The target is an SRPBCC family protein from Actinomycetes.

Target sequence: MGDVHAESTVRIERPADEVIAVLRNISEQSQWWPGQYRSEPLETDDQGRVIRALIGNDVKVARDDFEVAYTHGPGTTGYTWELAAPSRVQRTQSGAWTVRPDGDEACEVTLAITIDSSLPLPGFLLRKALRDTVGGATNGLRARCEG

Starting binder sequence: DSSSDRERAEIAEALIKEVSRALEAFREKHGGKVDEPGFDKYVDARLEVLSPLLRIYLEARER

All structures and effects on binding described here are computed predictions, not laboratory measurements.

The first variant carries S20→N in binder helix 1, where serine rests against target P122. Predicted affinity increases relative to the starting design, and this variant becomes the reference, the design on which further mutations are made. Asparagine keeps the P122 contact and adds a hydrogen bond to the backbone of target P120. Its longer polar side chain probably helps by reaching this loop backbone, although contacts also shift elsewhere.

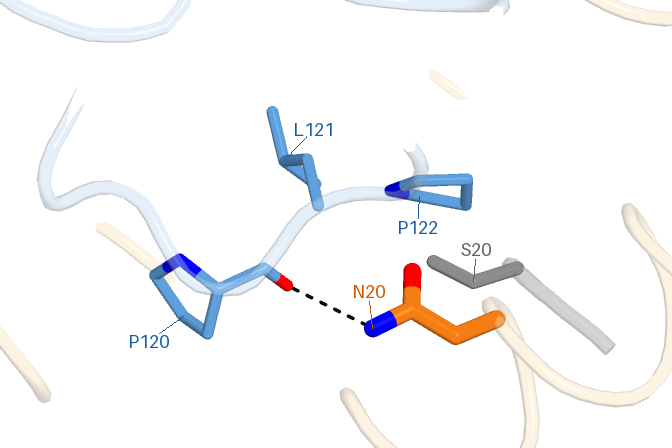
S20→N beside target P120, L121 and P122, with the old side chain in gray, the new one in orange and target residues in blue. Dashes in these pictures mark polar contacts in a single prediction; a bond that most other predictions lack is treated as absent in the text.

L23→A shortens a helix 1 leucine that only grazes target F124 and L125. The modelled strength of binding grows, and the mutation is kept. Alanine touches the same pair just as lightly, while binder N20 gains contact with target L121 and binder V43 with target F124. The smaller side chain may let its neighbours settle closer.

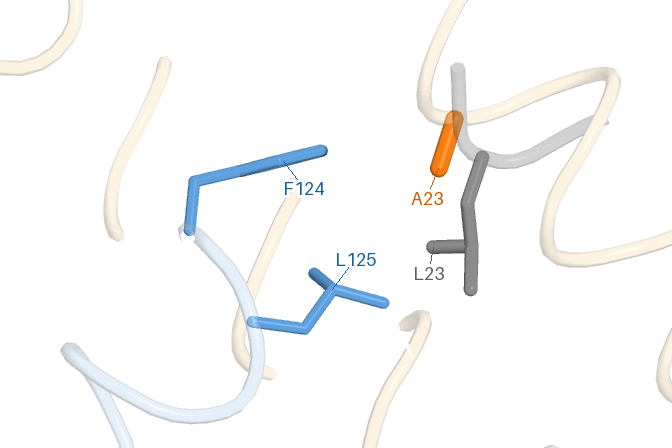
L23→A with target F124 and L125.

D40→N and Y57→F come together in binder helix 2. The aspartate lies against target K128 and forms a salt bridge with R131, and the tyrosine contacts target P120. In silico the pair looks like a downgrade, and the reference stands. The K128 and P120 contacts survive, but neutral asparagine loses the salt bridge. That is a plausible cost, though it cannot be separated from removal of the tyrosine hydroxyl.

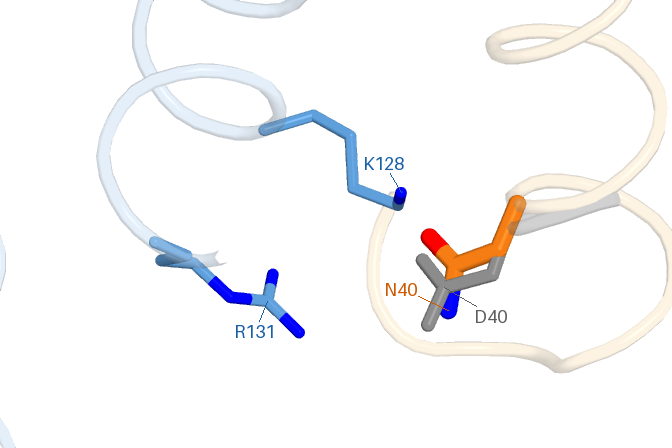
D40→N with target K128 and R131.

R55→Q replaces a helix 2 arginine that forms a salt bridge with target D58. The computed binding call is essentially no change, so arginine stays. Glutamine gives up the bridge and merely brushes target R88, suggesting that the original ion pair brings little net benefit.

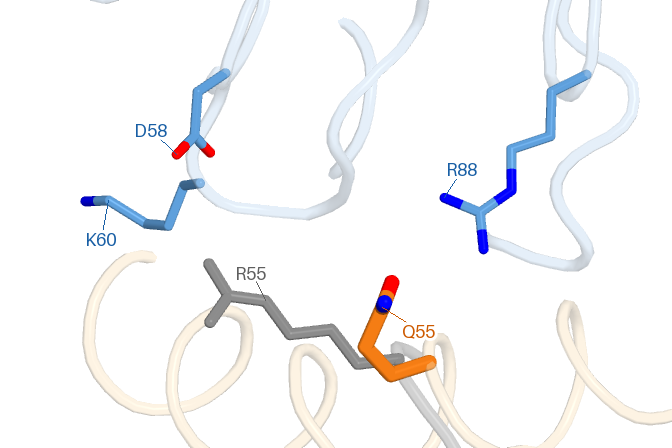
R55→Q with target D58, K60 and R88.

E24→Q and L54→G alter both binder helices. The glutamate lies against target P122 and F124, and the leucine against target V61, P120 and L121. Introducing both is predicted to lower binding sharply, and neither is kept. The binder can no longer be placed reliably, so its new contacts are unknown. Glycine removes a hydrophobic side chain and tends to destabilize helices, making it a likely cause, but this variant does not isolate it.

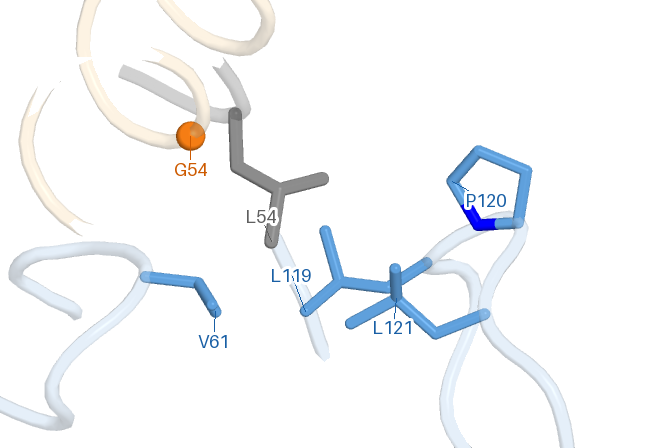
L54→G with target V61, L119, P120 and L121.

E59→R reverses the charge of a helix 2 residue in marginal contact with target R88. Predicted affinity roughly matches that of the reference, which is retained. The new arginine finds no consistent partner, as might be expected at the edge of an interface.

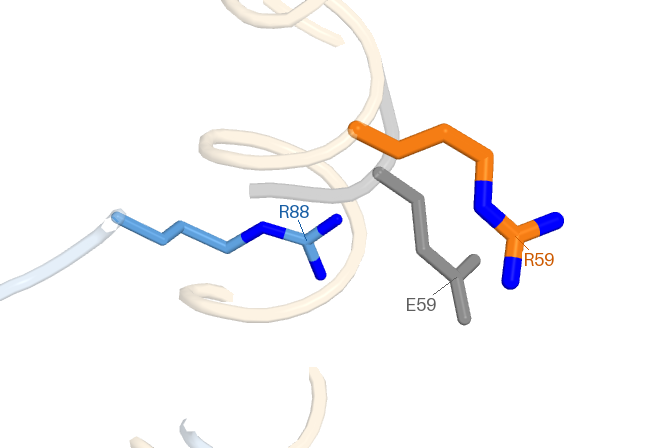
E59→R with target R88.

L54→A, made alone, trims the helix 2 leucine that sits among target V61, P120 and L121. The computed strength of binding shrinks greatly, and leucine stays. Again no reliable bound arrangement emerges. Because alanine suits helices well, the loss probably reflects missing hydrophobic bulk between these two target loops.

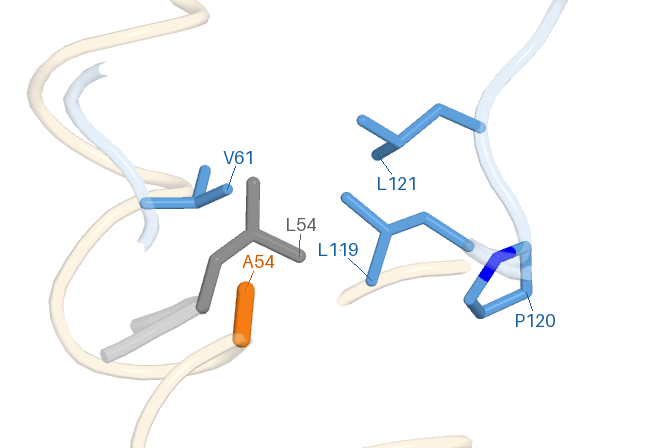
L54→A with target V61, L119, P120 and L121.

E28→D changes a helix 1 residue with no lasting target contact, while R55→E replaces the arginine paired with target D58. Checked in silico, the variant looks like an upgrade, and both mutations enter the reference. Binder D28 remains unengaged, whereas E55 forms a salt bridge with target R88. Since glutamine at 55 makes little difference, an acid facing R88 is a likelier explanation than removal of the arginine, though a contribution from E28→D is not excluded.

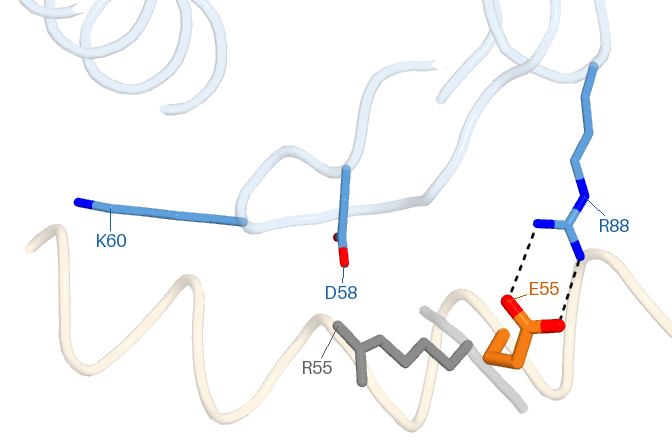
R55→E with target D58, K60 and R88.

S51→V replaces a helix 2 serine that is hydrogen bonded to the backbone of target K60. The predicted binding call is a loss, and serine is retained. Valine leans on K60 without that bond, and binder L47 loses contact with target V61. A small hydroxyl group appears to suit this loop backbone better than a branched nonpolar one.

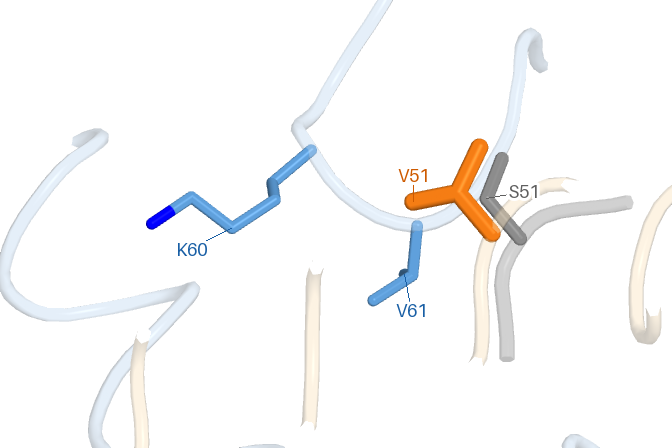
S51→V with target K60 and V61.

L50→A shortens a helix 2 leucine that rests on target L121. Introducing it is expected to lower binding by a large margin, so the reference is unchanged. Alanine scarcely reaches L121, and contacts gained elsewhere, including a salt bridge from binder D40 to target R131, do not compensate. Leucine probably completes the hydrophobic cluster it shares with binder L54, one helical turn away.

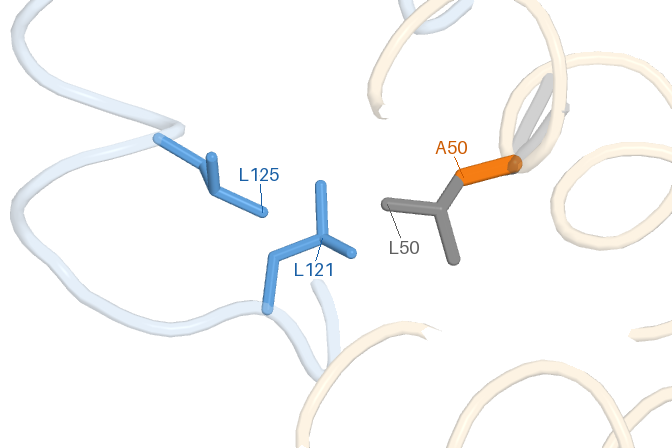
L50→A with target L121 and L125.

E24→G removes a helix 1 side chain that now lies against target P122. Modelled affinity decreases relative to the reference, and the mutation is dropped. Glycine loses P122 and only skims target F124. Reduced packing and a more flexible helix may both contribute.

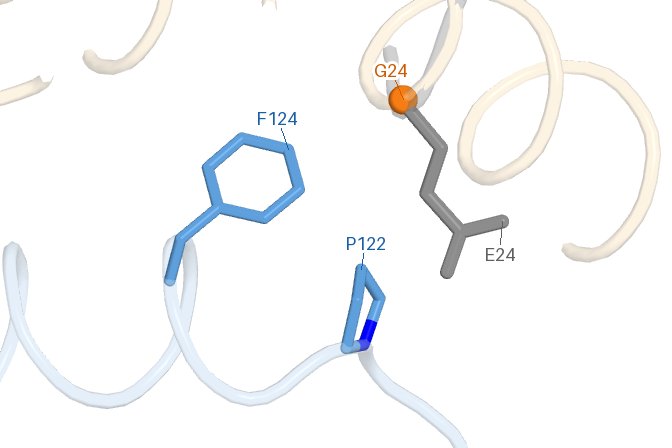
E24→G with target P122 and F124.

L54→T puts a smaller, polar residue where the binder's leucine meets target V61, P120 and L121. The predicted strength of binding shrinks, and leucine remains. Threonine hydrogen bonds to the V61 backbone and still touches L121, but loses P120. These contacts may explain why the penalty is milder than with alanine, yet they apparently cannot replace a large nonpolar side chain.

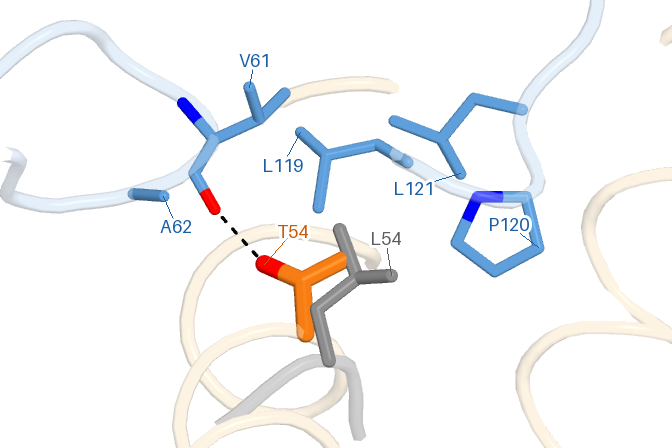
L54→T with target V61, A62, L119, P120 and L121.

D40→E lengthens a helix 2 acid that, in the current reference, rests against target K128. In silico this looks like a wash, and aspartate stays. Glutamate keeps both the charge and the contact, so the exact length seems unimportant here.

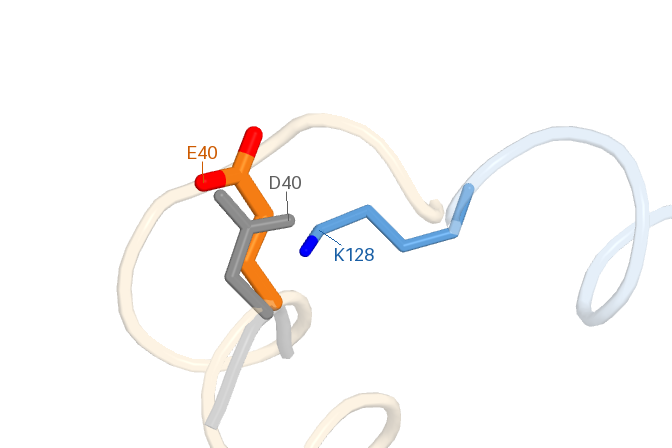
D40→E with target K128.

E24→I in helix 1 accompanies V43→L in helix 2. The glutamate contacts target P122, and the valine target F124, L125 and K128. The computed binding call is a gain, and both are carried forward. Isoleucine covers F124 as well as P122, while leucine keeps valine's partners. Binder A23 also closes on target F124, binder L47 reaches target K128, and binder D35 gains a salt bridge with target R131. Fuller nonpolar packing along the target helix is a likely reason, but neither mutation can be credited alone.

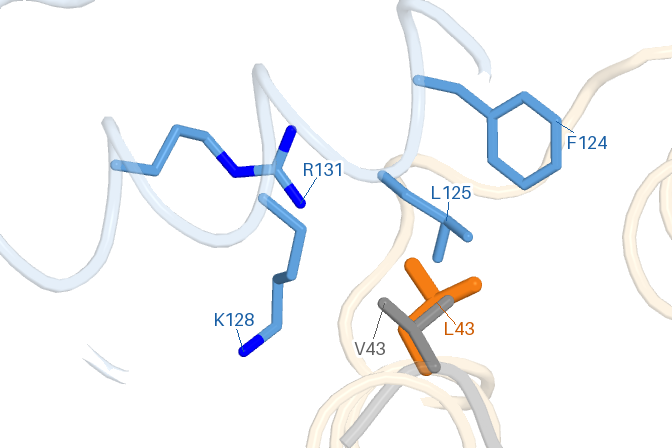
V43→L with target F124, L125, K128 and R131.

D1→S changes the binder's N-terminal residue, which has no persistent target contact. Introducing it is predicted to leave binding largely intact, and it is not adopted. Serine is equally unengaged, consistent with a position outside the interface.

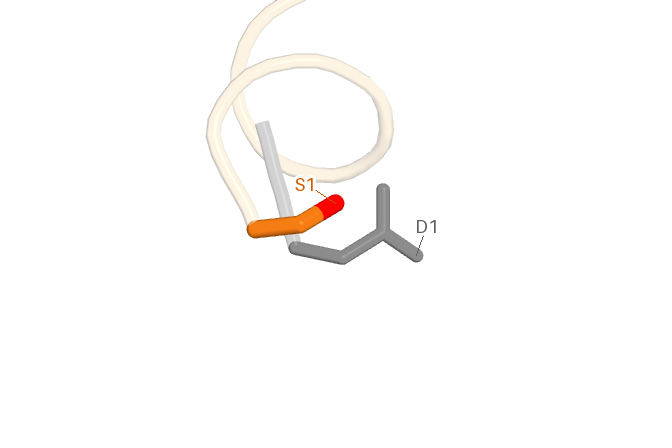
D1→S, with no target residue near enough to be drawn.

D35→P alters the loop between the binder helices, where aspartate forms salt bridges with target R127 and R131. Predicted affinity decreases steeply, and the reference keeps aspartate. Proline makes no stable target contact, and neighbouring binder V34 loses target F124. The missing charge probably matters, and proline's constrained backbone may also reshape the loop.

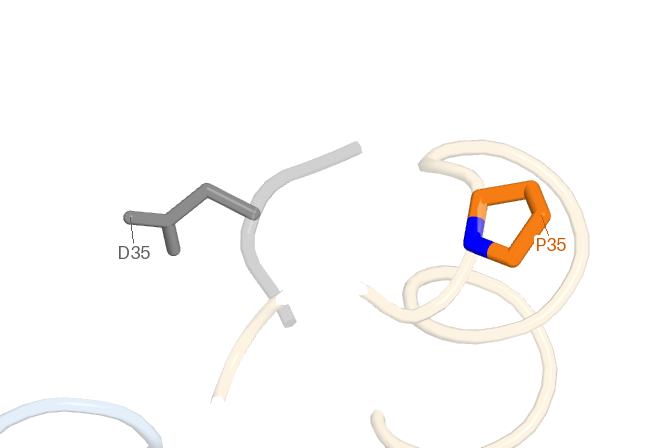
D35→P, with the old binder overlaid on the new pose and no target residue near enough to be drawn.

R27→K replaces a helix 1 arginine lying against target F124, and E59→N a helix 2 glutamate that grazes target R88. The modelled strength of binding shrinks, and neither is kept. Lysine still contacts F124 and asparagine gains a hydrogen bond to R88, so the contacts do not explain the decline.

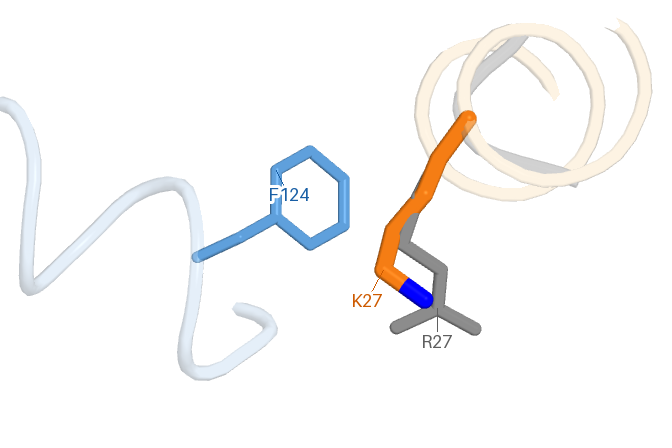
R27→K with target F124.

The best design overall carries S20→N, L23→A, E24→I, E28→D, V43→L and R55→E. It is predicted to bind far better than the starting design, and its interface is modelled with confidence.

Final binder sequence: DSSSDRERAEIAEALIKEVNRAAIAFRDKHGGKVDEPGFDKYLDARLEVLSPLLEIYLEARER

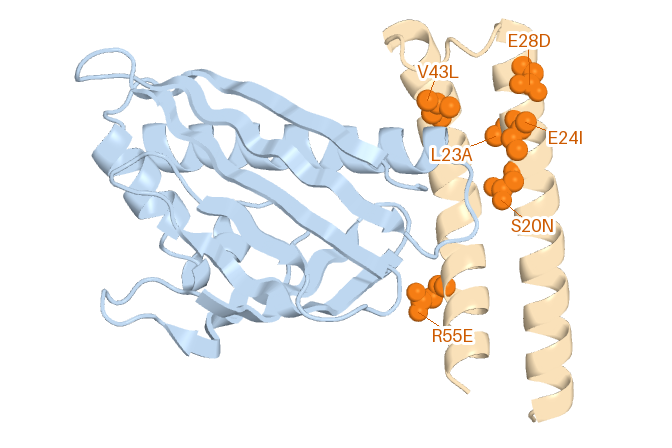
The final complex, with the target in pale blue, the binder in pale orange and side chains that differ from the start as orange spheres.

The predictions favor a binder that covers the target's hydrophobic patch, formed by V61, the loop from L119 to P122, and the helical residues F124 and L125. Bulky nonpolar side chains at binder positions 50 and 54 are central, with both leucines meeting target L121. Binder I24, R27, V34 and L43 surround target F124, while position 23 does better with alanine than leucine. Binder L47, Y57 and L58 extend the packing, although their individual contributions are untested.

Around this patch, the predictions favor polar side chains at binder positions 20 and 51, where asparagine and serine hydrogen bond to the backbone of target P120 and K60, respectively. They also favor acids facing the target's basic residues, most clearly binder D35 against target R127 and R131, and more tentatively binder E55 against target R88. Binder D44 similarly pairs with target K60 and K128, and binder E62 with target R88. The binder changes to avoid most are smaller residues at 50 or 54 and proline at 35, followed by glycine at 24, valine at 51, and the combinations D40→N with Y57→F and R27→K with E59→N.